Designing a minibinder against a pyrroline-5-carboxylate reductase domain

A tryptophan sits in a loop near the target's C-terminus, offering a broad ring for packing and an NH group for hydrogen bonding. Around it lie prolines, glycines, tyrosines and a few arginines. The target is an actinomycete protein containing a pyrroline-5-carboxylate reductase catalytic N-terminal domain, and the binder is a helical protein of 79 residues. Every structure and binding outcome here is a computational estimate, and none has been measured.

Target sequence: MTTLGLIGSGYIGGTLARLAVDAGYDAVLSNSRGPETLRDLVDELGPRARAATPLEAAQAGDLVVVSVPLKAYTAVPPEPLAGKVVLDTNNYYPQRDGQIAELDSGATTSSELLQRHLPQARVVKVFNNIHYRHLRTLPRPAGAADRSALPIAGDDADAKAAATRFLDQIGYDAVDVGALADGRRYEPGTPAYGVIYSADPTDWEHEAPAGSEKVRQALAAADSAA

Starting binder: MDEDEREEEVENFFYDIFFTFDMLIMANDDDEGVDKFIKKLARAIVEIFGNDEAVKKRLEEVVEYYRKRLDKVKRRRRR

Computed backbone of the complex, before any changes:
């Protein structure tokens, strides 16, 4: 049985736990406040879910999601993640995270900072470019004409294959963007960020499917604006 | 609500703000969508946080930051 470990159980992490449980995963959820604070969420998710510490979630996961605020990325424990696929869902928001000079200058990306902190993990950037409400409502069965795709970026081909399989299981296609550094092509403030999955960007209740071609078009538009 | 839960709720609220503004900047050339969203945020602050002055001040700073970014995008599109 495959286990999804979650370091961070806010909007994106909680939604991924729901989608994973619905797809037959066991889910081990954690946050910075302690497992007792996740009781209601675990009760909602059912018997495949349990709350734990971040260390325990990292140890238990076959795949591990990181969905903590970027400012907290150094608290993610490196040792239990050695050799594991880590799904980085995060974004850099200077108004939340403070100014990080390497990110402001474009010298690196947020996912590359995480990869540097987790040198033996295999980081894949994914889920950062979709509102959690749309992430919840857009899954479709394999082969559906209106199935949405999510971009993925990473330096390890087997890790991106694992991310692609996870996406497929929870109802999404994948668009392989390239190296982890290429994750900048779907960061906040790019054409591939959020708007492609939204019928109305001021109203999160209305999603719009975005298949692989729409995602590729948005990524191409990001390149032209650079 | 204890202090740690309140801080998480504040961060979640501002996550939605950041996400929406970044979408609006890429989707919109006019101010109407931005103004509609700001009004929605003002109502939500009162409903969720009451008259928390720190949260209100942070919202004002975030709104000003994003209005400047929108003005930059508009200027680049006109070039």
């Amino acid at each position: 049985m495959t286990t999804l470990g979650l370091i961070g159980s806010g909007y994106i992490g909680g939604t991924l736990a729901r989608l994973a449980v619905d797809a037959g995963y066991d889910a081990v959820l954690s946050n910075s406040r302690g497992p007792e604070t996740l009781r209601d969420l675990v009760d909602e998710l059912g018997p495949r879910a349990r709350a734990a510490t971040p260390l325990e979630a990292a140890q238990a996961g076959d795949l591990v999601v990181v969905s903590v605020p970027l400012k907290a990325y150094t608290a993610v424990p490196p040792e239990p993640l050695a050799g594991k696929v880590v799904l980085d869902t995060n974004n850099y928001y200077p108004q939340r995270d403070g100014q990080i000079a390497e990110l402001d200058s474009g010298a690196t990306t947020s996912s590359e900072l995480l990869q540097r902190h987790l040198p033996q993990a295999r980081v894949v950037k994914v889920f950062n470019n979709i509102h959690y409400r749309h992430l919840r409502t857009l899954p479709r069965p394999a082969g559906a004409a209106d199935r949405s795709a999510l971009p993925i970026a990473g330096d390890d081909a087997d890790a991106k294959a694992a991310a692609t399989r996870f996406l497929d299981q929870i109802g999404y296609d994948a668009v392989d963007v390239g190296a982890l550094a290429d994750g900048r092509r779907y960061e906040p403030g790019t054409p591939a960020y959020g708007v492609i999955y939204s019928a109305d960007p001021t109203d999160w209740e209305h999603e719009a499917p975005a298949g692989s071609e729409k995602v590729r078009q948005a990524l191409a538009a990001a390149d032209s604006a650079a | 609500m204890d202090e740690d839960e309140r801080e998480e709720e504040v961060e979640n609220f501002f996550y939605d703000i950041f996400f929406t503004f970044d979408m609006l900047i890429m989707a919109n050339d006019d101010d109407e969508g931005v103004d509609k969203f700001i009004k929605k945020l003002a109502r939500a602050i009162v409903e969720i946080f009451g008259n928390d002055e720190a949260v209100k001040k942070r919202l004002e700073e975030v709104v000003e930051y994003y209005r400047k970014r929108l003005d930059k995008v508009k200027r680049r599109r006109r070039r």

The binder's first helix lies across the site, from target Arg33 and Tyr11 to Pro201 and the tryptophan, Trp204. Each design is made from the baseline, the best binder so far, and compared with it.

What happens with p.Phe19Tyr and p.Lys40Arg? The modelled interaction gets weaker. Binder Phe19, in the middle of the first helix, rests against target Asn129, Ile130, His131, Tyr193 and Gly194. Tyrosine gains a hydrogen bond to the Gly194 backbone but loses Asn129, while Arg40 in the second helix keeps the lysine's bond to the target's Thr202 backbone. The hydroxyl may cost more to bury than it repays, though either edit could be responsible.

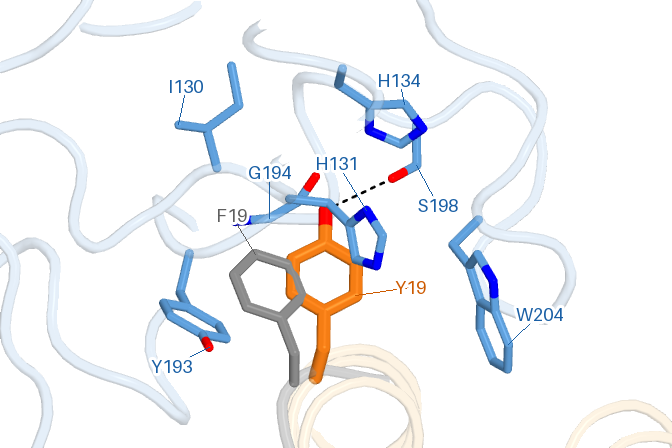
Binder edit p.Phe19Tyr, with the old side chain gray, the new one orange, and target residues including Ile130, His131 and Tyr193 blue. In every panel, a dashed line is a polar contact in that particular model; the text counts only contacts that most of the models share.

How about p.Asp16Glu with p.Lys36His? The pair weakens the modelled interaction. Binder Asp16 hydrogen-bonds to target His131 and lies against Trp204; the longer glutamate trades both for a salt bridge with Arg133. Binder His36 loses the lysine's faint contact with the target. An exposed salt bridge may be a poor exchange for aspartate's close fit.

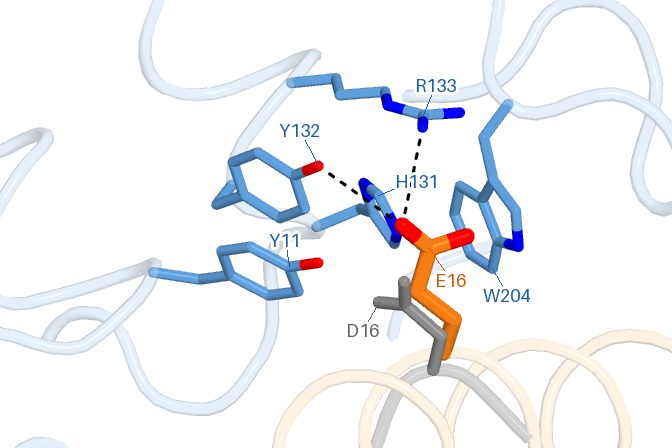
Edit p.Asp16Glu with target His131, Arg133 and Trp204.

What do p.Thr20Met and p.Tyr65Thr do? Again the modelled interaction is weaker. Binder Met20 still leans on target Trp204 but cannot make threonine's hydrogen bond to it. In the third helix, Thr65 keeps the contact with target Gln95 using a much smaller side chain. These contacts do not say which edit matters.

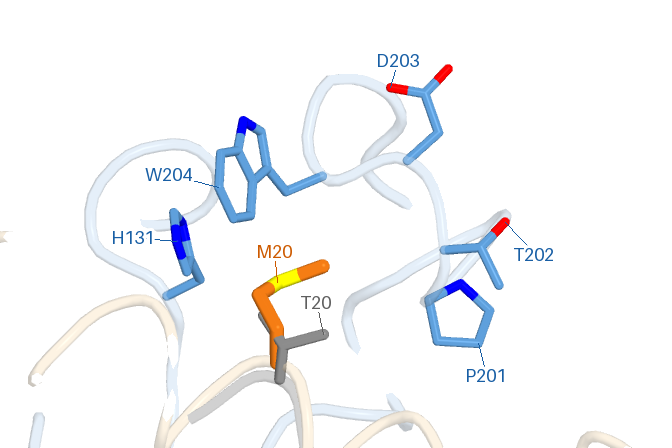
Edit p.Thr20Met with target His131, Pro201 and Trp204.

And if we make p.Asp22His and p.Met26Glu, late in the first helix? The modelled interaction gets stronger, and both edits enter the baseline. Binder His22 keeps aspartate's contacts with target Pro188 and Tyr193 and adds Tyr93. Glu26 stays on target Thr190 and Pro191, exchanging Gly189 for Val195. A ring plausibly suits the space between two tyrosines better than a carboxylate, but the gain belongs to the pair.

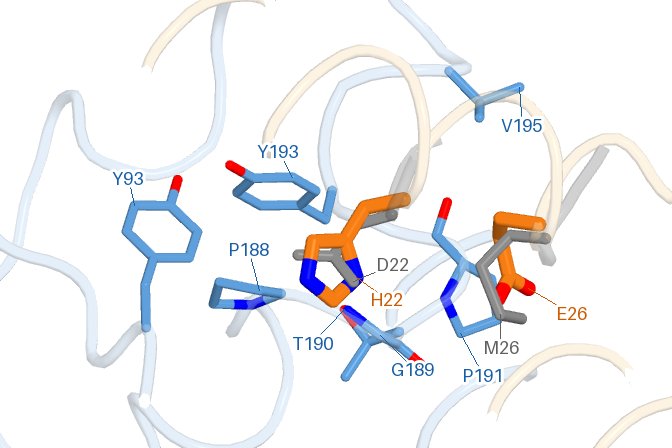
Edits p.Asp22His and p.Met26Glu with target Tyr93, Pro188, Pro191 and Tyr193.

How does the third helix take p.Tyr65Phe and p.Tyr66Trp? The modelled interaction becomes much weaker. Binder Phe65 meets target Gln95 as the tyrosine did, and Trp66 loses only a glancing touch on target Tyr93. Such small differences do not explain the result. Perhaps the larger ring disturbs how the binder's helices fit together.

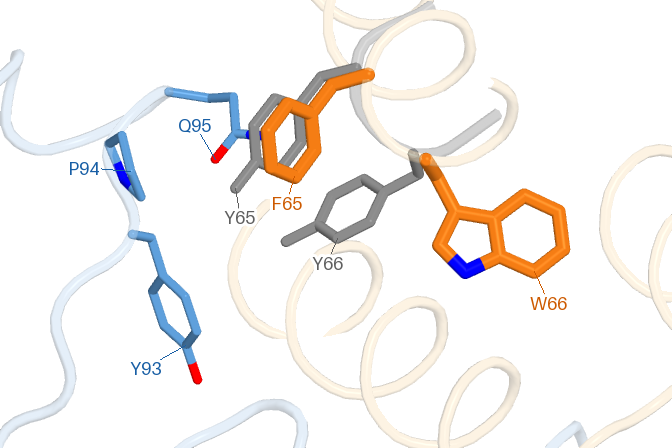
Edits p.Tyr65Phe and p.Tyr66Trp with target Tyr93, Pro94 and Gln95.

What does p.Met23Phe do by itself? It weakens the modelled interaction sharply. Binder Met23 nestles among target Gly194, Val195, Pro201 and Trp204, whereas phenylalanine keeps only Val195 and Pro201. Nearby, binder Leu24 leaves target Pro201 and Glu26 leaves Thr190. The rigid ring seems too bulky to let this end of the helix settle.

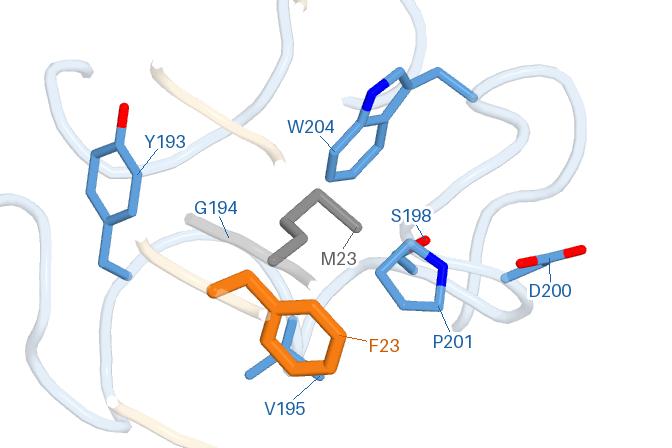
Edit p.Met23Phe with target Gly194, Val195, Pro201 and Trp204.

Where do p.Asp16Tyr and p.Leu24Asn take us? To a much weaker modelled interaction, with no reliable placement of the binder. In the baseline, Asp16 bonds to target His131, and Leu24 covers target Pro201 and Thr202. A large ring may crowd the first spot and an amide may suit the second poorly, but we have no trustworthy new contacts to inspect.

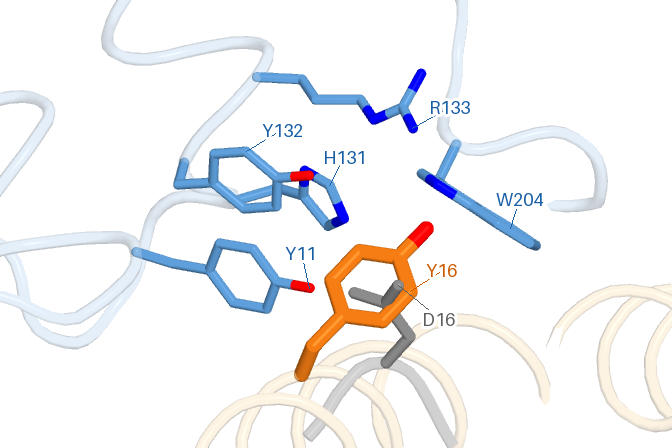
Edit p.Asp16Tyr with target Tyr11, His131 and Trp204.

What comes of p.Glu8Asp with p.Met23Leu? The modelled interaction weakens. Near the start of the first helix, binder Asp8 preserves glutamate's salt bridge with target Arg33. Leu23 retains target Gly194, Val195 and Pro201 but misses Trp204. Leucine's forked tip may fit less well than flexible methionine, although the shorter acid could also contribute.

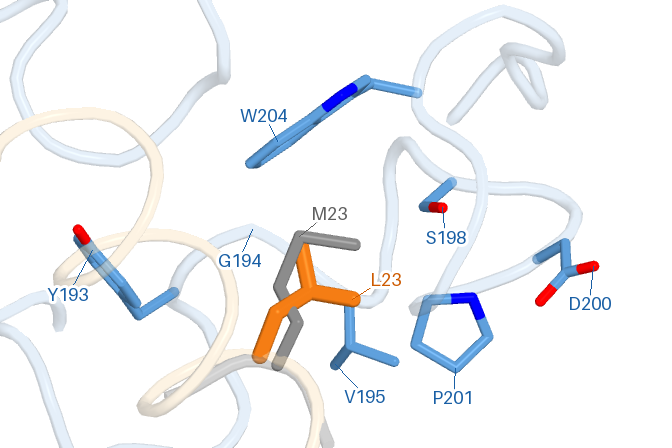
Edit p.Met23Leu with target Gly194, Val195, Pro201 and Trp204.

What about p.Phe19Trp and p.Val62Trp? The modelled interaction is far weaker, and the binder's position becomes uncertain. Before the edits, binder Phe19 sits among target Ile130, His131, Tyr193, Gly194 and Trp204, while Val62 in the third helix touches target Gln95. Both edits add bulk, so crowding at either place is a reasonable guess.

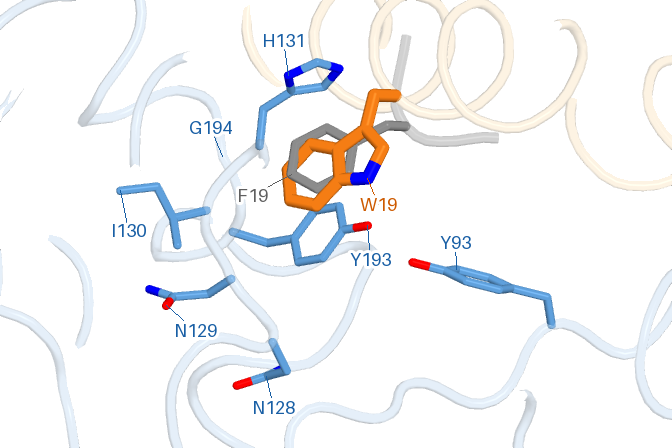
Edit p.Phe19Trp with target Ile130, His131, Tyr193 and Gly194.

How does p.Met23Phe fare alongside p.Thr20Val? The modelled interaction again gets much weaker. Binder Val20 touches target Trp204 without threonine's hydrogen bond. This time Phe23 keeps all of methionine's partners and adds target Ser198, yet binder Leu24 once more leaves Pro201. Phenylalanine alone has a similarly large cost, so we learn little about valine. Notice that touching more residues need not mean fitting better.

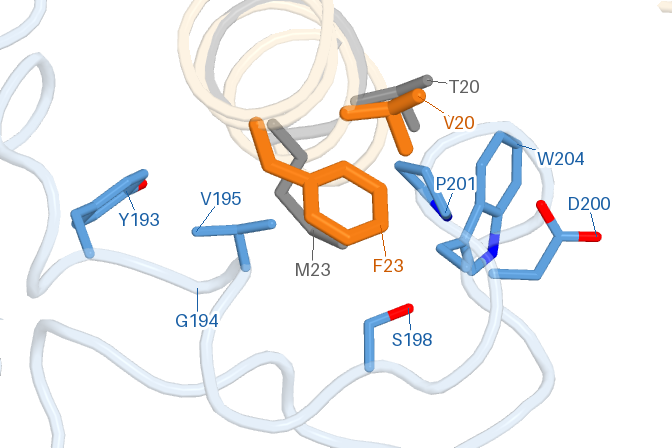
Edits p.Met23Phe and p.Thr20Val with target Val195, Ser198, Pro201 and Trp204.

What follows from p.Met23Val and p.Asp29Val? A stronger modelled interaction, so both are carried forward. Binder Val23 reaches the same target residues as methionine with a shorter side chain. Val29, in the loop after the first helix, settles on target Pro201, which aspartate only grazed. Binder Ala27 also meets Pro201, and Phe19 touches target Asn129. Compact nonpolar groups may let the binder sit closer, though we cannot divide the credit.

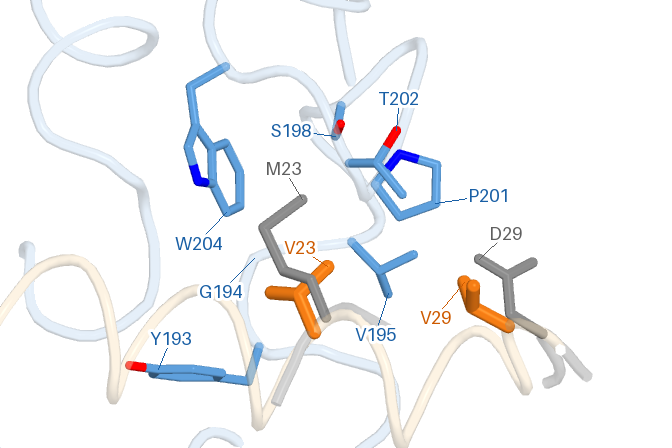
Edits p.Met23Val and p.Asp29Val with target Val195, Pro201 and Trp204.

What do we get from p.Phe18Met with p.Thr20Leu? The modelled interaction stays about the same, and the baseline stands. Binder Met18 covers target Tyr93, Gln95 and Arg96 as phenylalanine does. Leu20 gives up the hydrogen bond to target Trp204 but lies against both it and His131. That bond therefore appears dispensable here, perhaps because the extra packing compensates.

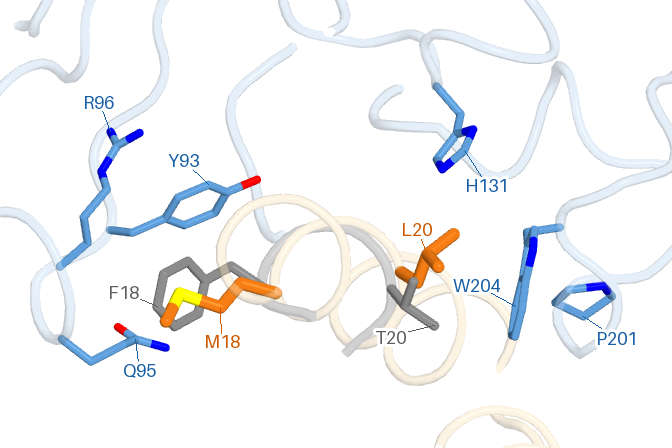
Edits p.Phe18Met and p.Thr20Leu with target Tyr93, Arg96, His131 and Trp204.

How do p.Phe18Asn and p.Phe19Val compare? They make the modelled interaction weaker. Binder Asn18 retains only target Tyr93. Val19 keeps target His131 and Trp204 but no longer reaches Asn129, Ile130, Tyr193 or Gly194. Binder His22 also slips off Tyr93 and bonds to the target's Gly189 backbone. Removing both rings probably leaves the middle of the interface underfilled.

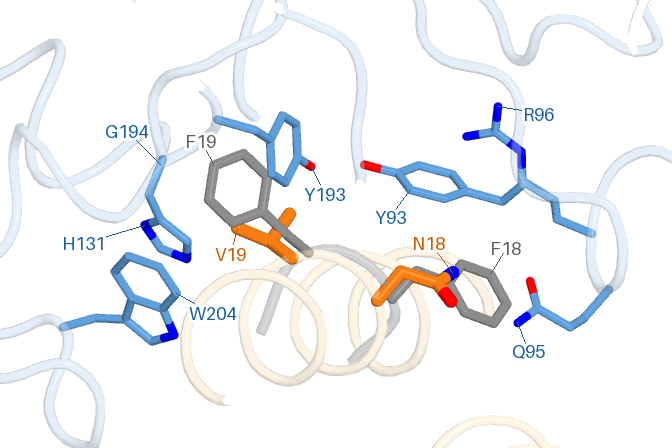
Edits p.Phe19Val and p.Phe18Asn with target Tyr93, His131, Tyr193 and Trp204.

Now what of p.Thr20Asp and p.Tyr66Leu? The modelled interaction weakens greatly, and no dependable binding arrangement emerges. Binder Thr20 has been packing against target Trp204 and bonding to it, while Tyr66 only brushes target Tyr93. A charge pressed against the tryptophan could be costly. However, both designs that replace Tyr66 are much weaker, so it may have a structural role within the binder.

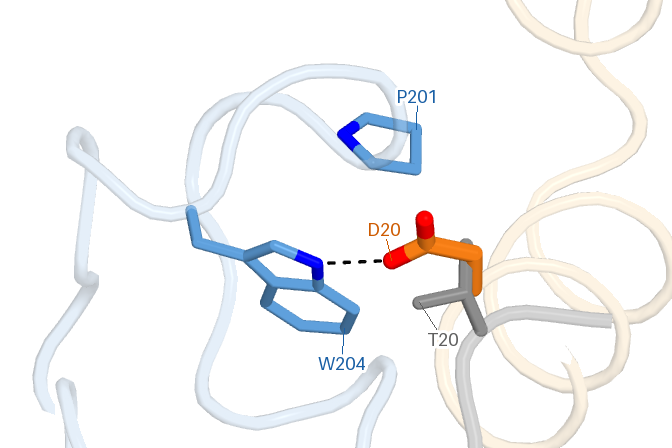
Edit p.Thr20Asp with target Pro201 and Trp204.

What does p.Phe18Met do alone? It leaves the modelled interaction essentially unchanged, and the baseline keeps phenylalanine. Here binder Met18 holds target Tyr93 but lets go of Gln95 and Arg96, while binder His22 gains a bond to the target's Gly189 backbone. Position 18 seems not to need a ring. Since Asn18 loses the same partners, the earlier weakening may owe more to Val19, or to asparagine's polarity.

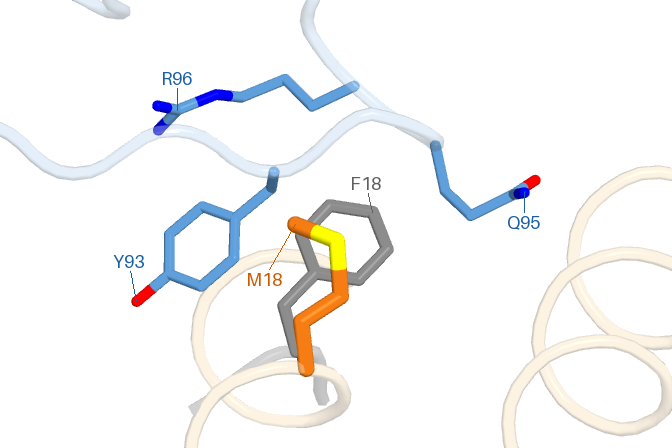
Edit p.Phe18Met with target Tyr93, Gln95 and Arg96.

What is the effect of p.Tyr15Glu? The modelled interaction gets stronger, and the edit joins the baseline. Binder Tyr15, in the first helix, rests on target Tyr11 and Tyr93; glutamate gives up that packing and forms a salt bridge with target Arg96. Next door, binder Asp16 shifts its packing from target Tyr11 to His131. This edit comes alone, so it earns the credit, and charge pairing is the likely reason.

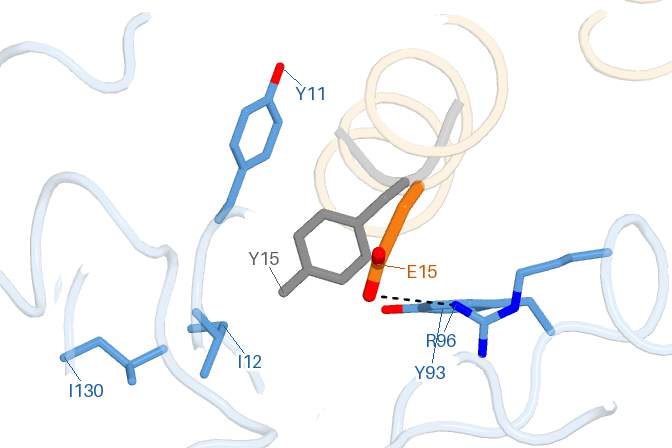
Edit p.Tyr15Glu with target Tyr11, Tyr93 and Arg96.

And p.Asp30Ser with p.Ile45Val? There is no appreciable change in the modelled interaction, and neither is kept. Binder position 30 lies in a loop and position 45 in the second helix. Neither makes lasting contact with the target before or after, which fits the outcome.

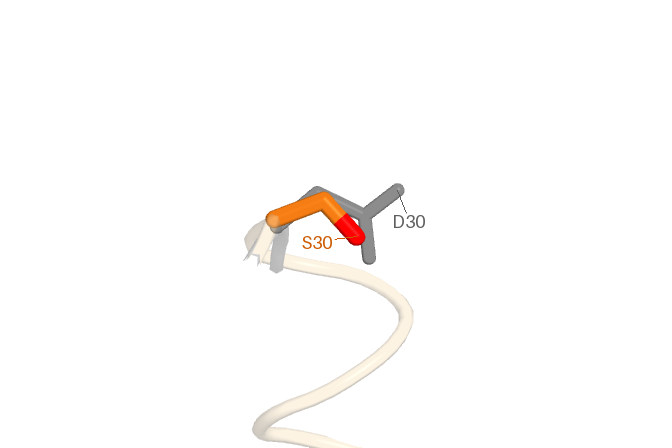
Edit p.Asp30Ser, with no target residue close enough to be drawn.

The best design overall carries p.Tyr15Glu, p.Asp22His, p.Met23Val, p.Met26Glu and p.Asp29Val. Its modelled interaction is much stronger than that of the starting binder, and its interface is predicted with confidence.

Final binder: MDEDEREEEVENFFEDIFFTFHVLIEANVDDEGVDKFIKKLARAIVEIFGNDEAVKKRLEEVVEYYRKRLDKVKRRRRR

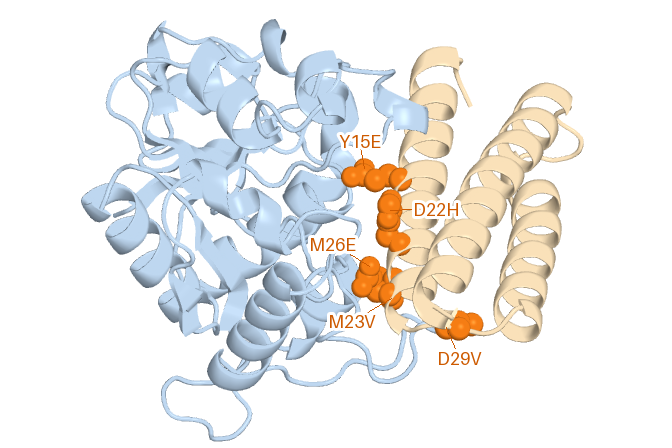
The whole final complex, with the target pale blue, the binder pale orange, and side chains that differ from the start as orange spheres.

So what does this target want from a binder? The predictions favor a helix with acidic side chains toward one end and closely fitted packing toward the other. Binder Glu8 and Glu15 pair with target Arg33 and Arg96, and the short Asp16 bonds to His131. In the middle, they favor phenylalanine at binder position 19, among target Ile130, His131, Tyr193 and Trp204, although every alternative comes with a second edit. Position 18 accepts phenylalanine or methionine against target Tyr93, and position 20 accepts threonine or leucine against Trp204.

Farther along, the predictions favor binder His22 between target Tyr93 and Tyr193, together with Glu26 beside Thr190. Around target Pro201, they favor compact nonpolar side chains: Val23 and Val29, introduced as a pair, alongside the original Leu24.

The clearest thing to avoid is phenylalanine at binder position 23. With less certainty, because the edits come in pairs, the predictions also disfavor enlarging position 16, resizing position 19, putting an acid at 20 or an amide at 24, and disturbing Val62, Tyr65 or Tyr66 in the binder's third helix.